# Tuning a minibinder against an HMA domain

The binder covered a largely helical face of an HMA domain-containing protein from the Parcubacteria group, where a small hydrophobic patch lay among lysines and glutamates. The structures and binding outcomes described here were all computed, with no laboratory measurements behind them.

Target sequence: MRSAGWRKRKYSSSLQSNMQVPDPKNFMSLIKFKIEGFHCEACVKVAKMKLGKLTDVSELEINSDGKGKIVSAREIGISEINQALLETGYKAELS

Starting binder, 79 residues: PSAAEVRRELYRMVDRNANRLSGEELIRMKHILGIYIDEYVDMAREKGKDMEAALRSLKREISGMIDKEVEKAKARQNQ

Predicted starting complex, target first:
Amino acid sequence: MRSAGWRKRKYSSSLQSNMQVPDPKNFMSLIKFKIEGFHCEACVKVAKMKLGKLTDVSELEINSDGKGKIVSAREIGISEINQALLETGYKAELS
Amino acid sequence: PSAAEVRRELYRMVDRNANRLSGEELIRMKHILGIYIDEYVDMAREKGKDMEAALRSLKREISGMIDKEVEKAKARQNQ
């Protein structure tokens, strides 16, 4: 009856909602941002190269109007993005 | 060509067209292009690319970008 410390229904909450979701290994974080002050095509290329050096990035998109997206295996915040862009003089904001 | 030679040539190209840009835009364009050149060269070196071919390709790419910026500036001045 309750001799098994985990029952299938209870463990279904463990099996279906537990660590099965590969959170630690497949957890992906998404941040969307807008880089202000974009002037030229070179700006997009530089930003892609600077942000491409961030670790654990799976996807990086930056378009010509400065809208960007990073998908990563760790949380990447706006302050880290702006640190990577510091040399450029451009600033990113959450969008 | 060396990275320094490519940088000097591209900056000269920007300077030849400086009358189409504000002083601030000119400074920013050179700054961003300088960063791009350095990053491109570092990446090409890290990947073991043929540096002479990489620099020729980079020069063509940046020259095209400068031409586009000059054309945009001309359009603004003619409005």

The binder's second helix laid Ile32, Ile35 and Tyr36 across a patch that included the target's Ala42, Val46, Met49 and Thr88, while its third helix met the target's Glu41 and Lys45. Each variant added binder mutations to the running best and was compared with it.

## Variant 1: positions 32 and 72

Leucine in place of Ile32, with arginine in place of Lys72, left predicted binding essentially unchanged, so neither was kept. Leucine retained the target's Ala42, Cys43 and Tyr90 as neighbours and traded Thr88 for Val46, suggesting room for a similar aliphatic side chain. Arg72 gained a hydrogen bond to the backbone of target His39, without evident net benefit.

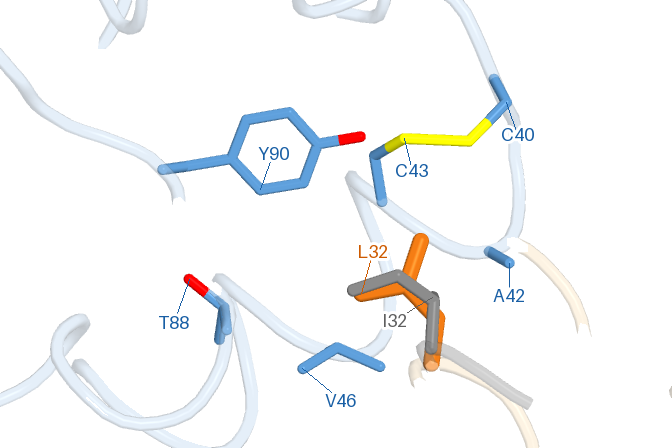
Leucine (orange) in place of Ile32 (gray), with target residues including Ala42, Cys43, Val46 and Tyr90 in blue. Only one of the repeated predictions is pictured each time, with dashes for its possible hydrogen bonds; a bond that most other predictions lack is treated as absent in the text.

## Variant 2: positions 31 and 69

Glutamine in place of His31 and lysine in place of Glu69 were predicted to impair binding. Histidine's hydrogen bond to the backbone of target Glu87 disappeared, and Lys69 found no lasting partner. The binder shifted, gaining contacts through its first helix but losing others, including Glu61's salt bridge to target Lys45.

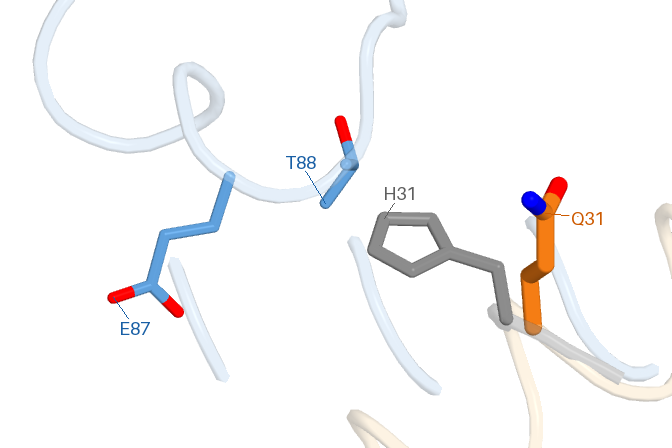
Glutamine in place of His31, near target Glu87 and Thr88.

## Variant 3: positions 42, 49 and 68

With glutamate in place of both Asp42 and Lys49, and arginine in place of Lys68, the design was a better predicted binder and became the running best. Arginine preserved lysine's salt bridge to target Glu41, and neither new glutamate touched the target consistently, so the contacts did not explain the gain.

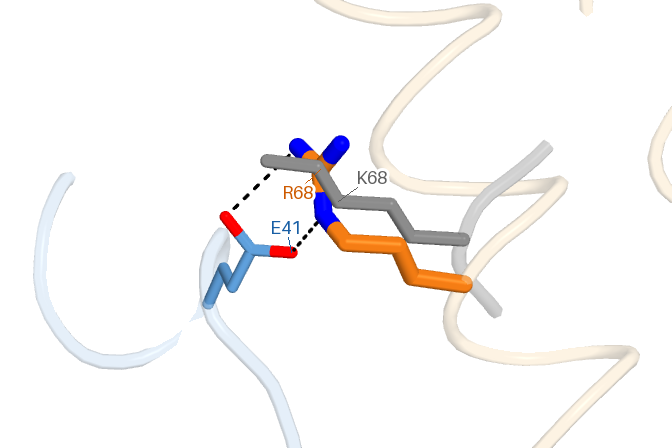
Arginine in place of Lys68 beside target Glu41, with the old binder laid onto the new pose.

## Variant 4: positions 26 and 40

Arginine in place of Leu26 and leucine in place of Tyr40 were predicted to improve binding, and both were carried forward. Position 26 stayed clear of the target, while leucine, like tyrosine, only grazed target Met49. The contacts offered no clear reason for the improvement.

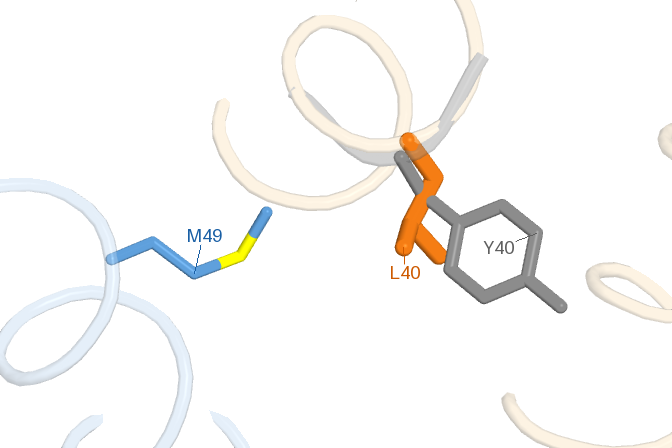
Leucine in place of Tyr40, near target Met49.

## Variant 5: positions 31, 43 and 68

Arginine in place of His31, glutamine in place of Met43 and lysine in place of Arg68 made a poorer predicted binder. The hydrogen bond to target Glu87 and the salt bridge to target Glu41 both survived. However, polar Gln43 largely gave up methionine's packing against target Met49, and binder Glu69 lost a hydrogen bond it had acquired to the Glu41 backbone. Either loss could have mattered.

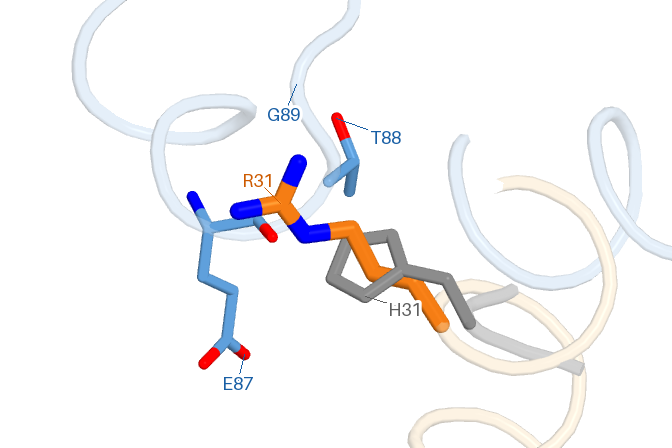
Arginine in place of His31, near target Glu87, Thr88 and Gly89.

## Variant 6: positions 13 and 36

A variant with lysine in place of Met13 and leucine in place of Tyr36 was expected to be a stronger binder, and it took over as the running best. Position 13 had no regular target contact either way. Leucine kept tyrosine's contacts with target Lys45 and Val46 but exchanged Met49 for Ala42. The compact side chain may have fitted the target helix better than a ring, although it was not tested alone.

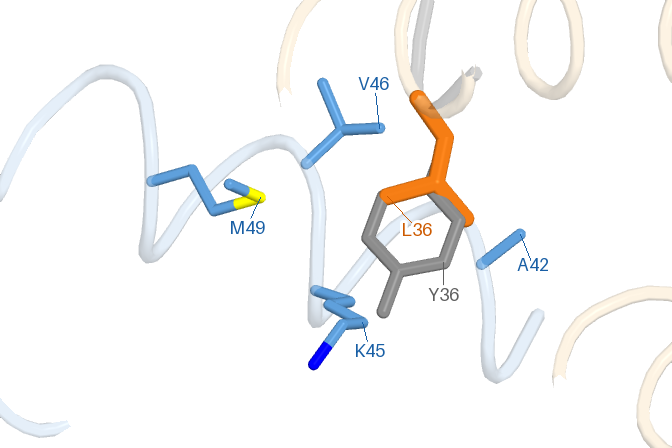
Leucine in place of Tyr36, with target Ala42, Lys45, Val46 and Met49.

## Variant 7: positions 35 and 39

Glutamine in place of Ile35 and aspartate in place of Glu39 were predicted to impair binding severely. Isoleucine had nestled against target Val46, Glu87 and Thr88, which polar glutamine only brushed. The shorter aspartate still paired with target Lys50 but no longer with Lys53. Binder His31 also lost its hydrogen bond, suggesting a wider loosening.

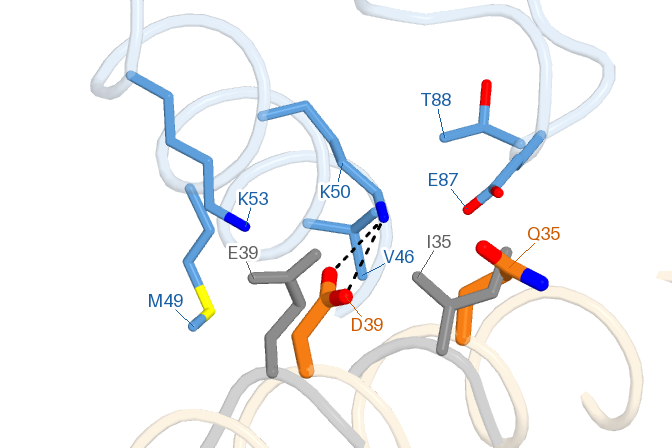
Glutamine in place of Ile35 and aspartate in place of Glu39, with target Val46, Lys50, Lys53 and Thr88.

## Variant 8: positions 36 and 61

The design carrying phenylalanine in place of Leu36 and isoleucine in place of Glu61 was expected to be a weaker binder. Much like the original tyrosine, phenylalanine leaned on target Met49 rather than Ala42. Uncharged Ile61 could not maintain the salt bridge to target Lys45, so both shape and charge were plausible causes.

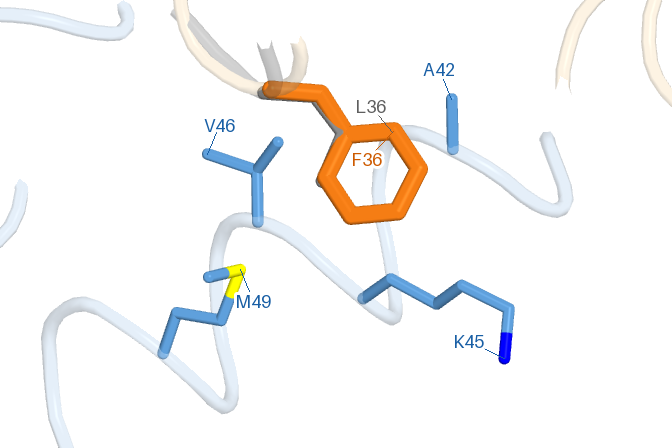
Phenylalanine in place of Leu36, with target Ala42, Lys45, Val46 and Met49.

## Variant 9: positions 32 and 42

Alanine in place of Ile32, together with aspartate in place of Glu42, gave a much poorer predicted binder. Alanine touched target Ala42 and Cys43 but missed Val46 and Thr88, probably underfilling the site. In the running best, binder Glu42 had by now formed a salt bridge to target Lys53, which the shorter aspartate lost. Packing by binder Ile35, Leu36 and Leu40 also thinned.

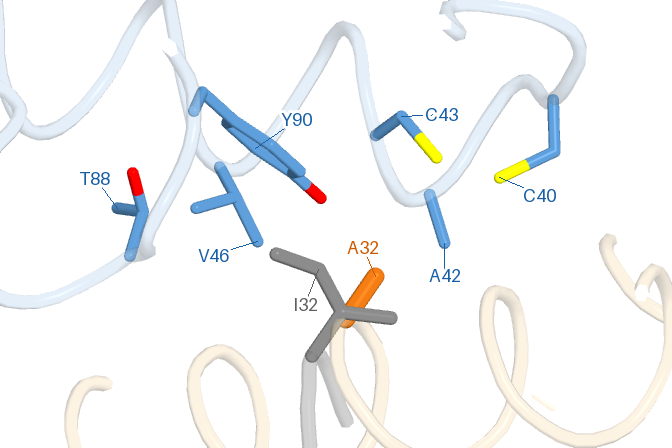
Alanine in place of Ile32, with target Ala42, Cys43, Val46 and Thr88.

## Variant 10: positions 35 and 39

Threonine in place of Ile35 and phenylalanine in place of Glu39 were predicted to impair binding sharply. The smaller threonine held on to target Val46 alone. Phenylalanine rested against target Met49 but had no charge to offer Lys50 and Lys53.

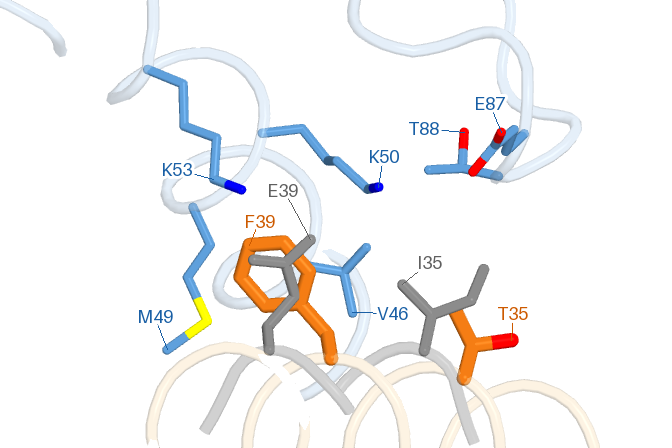
Threonine in place of Ile35 and phenylalanine in place of Glu39, with target Val46, Met49, Lys50 and Lys53.

## Variant 11: positions 36, 39 and 45

With tyrosine in place of both Leu36 and Glu39, and glutamate in place of Arg45, the design was expected to be a weaker binder. Tyr36 lacked leucine's contact with target Ala42, and Tyr39 forfeited the salt bridges to target Lys50 and Lys53. Binder position 45 stayed out of the interface, making the rings the likelier cause.

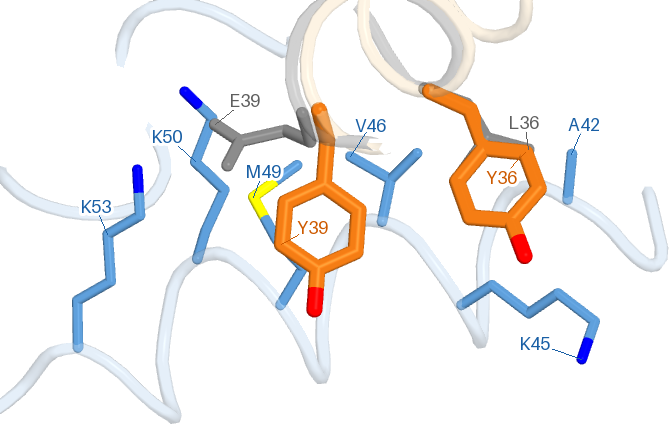
Tyrosine in place of both Leu36 and Glu39, with target Ala42, Val46, Lys50 and Lys53.

## Variant 12: positions 32 and 35

Threonine in place of Ile32 and glycine in place of Ile35 produced a far poorer predicted binder, which could not be placed reliably on the target. Both isoleucines had covered target Val46 and Thr88. Shrinking them presumably removed too much hydrophobic surface, and glycine may also have destabilized the helix.

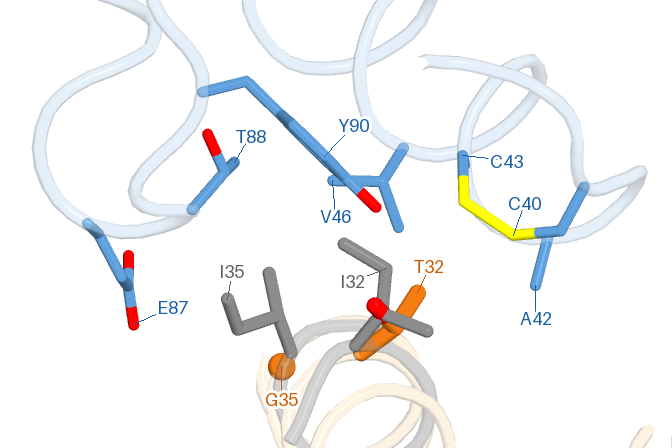
Threonine in place of Ile32 and glycine in place of Ile35, laid onto the earlier design's pose near target Ala42, Val46 and Thr88.

## Variant 13: positions 40 and 42

Arginine in place of Leu40 and serine in place of Glu42 were expected to make a much weaker binder. Leucine had settled against target Met49 in the running best, whereas arginine scarcely met it, and serine lost the salt bridge to target Lys53. Both mutations also made the binder more positive beside a lysine-rich helix, which was probably unfavorable.

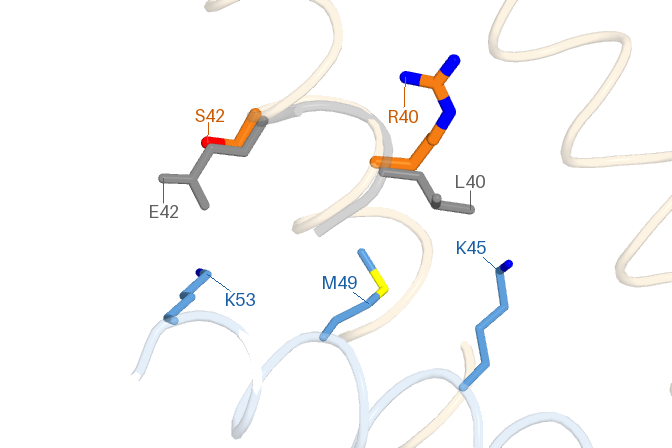
Arginine in place of Leu40 and serine in place of Glu42, with target Lys45, Met49 and Lys53.

## Variant 14: positions 39 and 69

Glycine in place of Glu39, with aspartate in place of Glu69, was predicted to impair binding greatly. Glycine left target Lys50 and Lys53 without that acidic partner and hardly touched Met49. Aspartate seemed too short to preserve Glu69's packing against target Cys40 and its hydrogen bond to the Glu41 backbone.

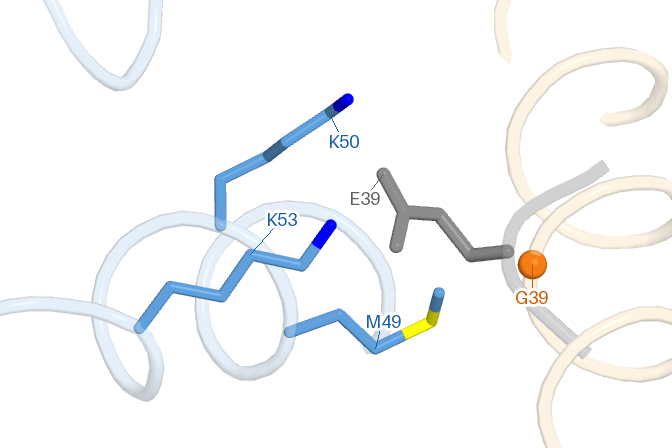
Glycine in place of Glu39, with target Met49, Lys50 and Lys53.

## Variant 15: positions 32, 35 and 43

Tryptophan in place of Ile32, tyrosine in place of Ile35 and valine in place of Met43 gave a far poorer predicted binder. No trustworthy binding arrangement emerged. The large rings may have crowded target Val46 and Thr88, while valine may have fallen short of Met49.

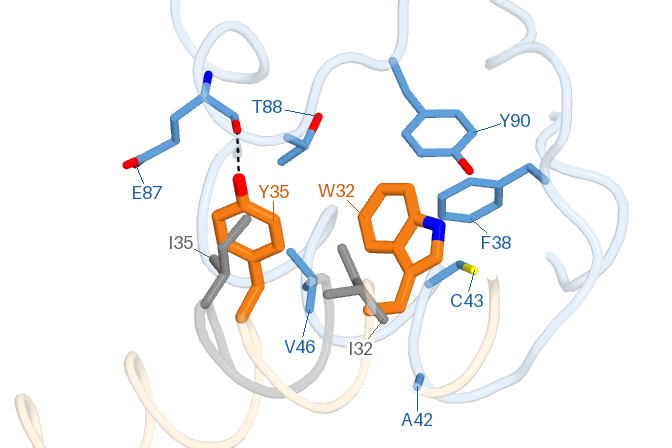
Tryptophan in place of Ile32 and tyrosine in place of Ile35, with target Ala42, Val46 and Thr88.

## Variant 16: positions 31 and 36

Phenylalanine in place of His31 and glutamate in place of Leu36 were expected to yield a far weaker binder, again with an uncertain placement. Phenylalanine's side chain could not supply histidine's hydrogen bond, and glutamate probably suited target Ala42 and Val46 poorly, despite the nearby Lys45.

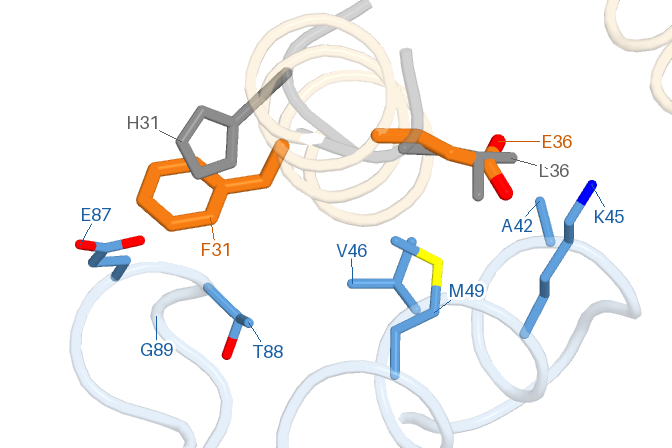
Phenylalanine in place of His31 and glutamate in place of Leu36, with target Ala42, Lys45, Val46 and Glu87.

## What this target wanted

The best design overall was variant 6, which also carried the mutations of variants 3 and 4. It was a far better predicted binder than the start, with a confidently modelled interface.

Final binder: PSAAEVRRELYRKVDRNANRLSGEERIRMKHILGILIDELVEMAREKGEDMEAALRSLKREISGMIDREVEKAKARQNQ

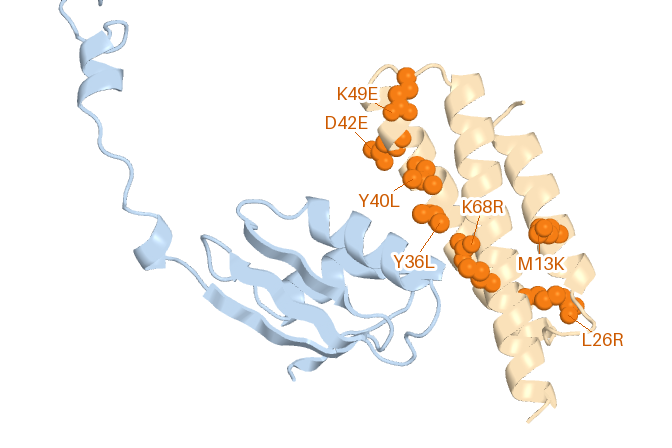
The whole final complex, with the target in pale blue, the binder in pale orange and side chains that differ from the start as orange spheres.

Because mutations came in groups, individual preferences remained inferences. The predictions favored medium-sized aliphatic side chains at the centre: isoleucine or leucine at binder position 32, isoleucine at 35 and leucine at 36, covering target Ala42, Val46 and Thr88. Binder Leu40 and Met43 extended that packing to target Met49.

Around this core, they favored long, complementary charged residues: binder Glu39 for target Lys50 and Lys53, Glu42 for Lys53, Glu61 for Lys45 and Arg68 for Glu41. Binder His31 and Glu69 added hydrogen bonds to the target backbone at Glu87 and Glu41, respectively.

The predictions argued against small, polar or aromatic replacements at binder positions 32, 35 and 36, against replacing His31, and against shortening the interface glutamates or removing their charge.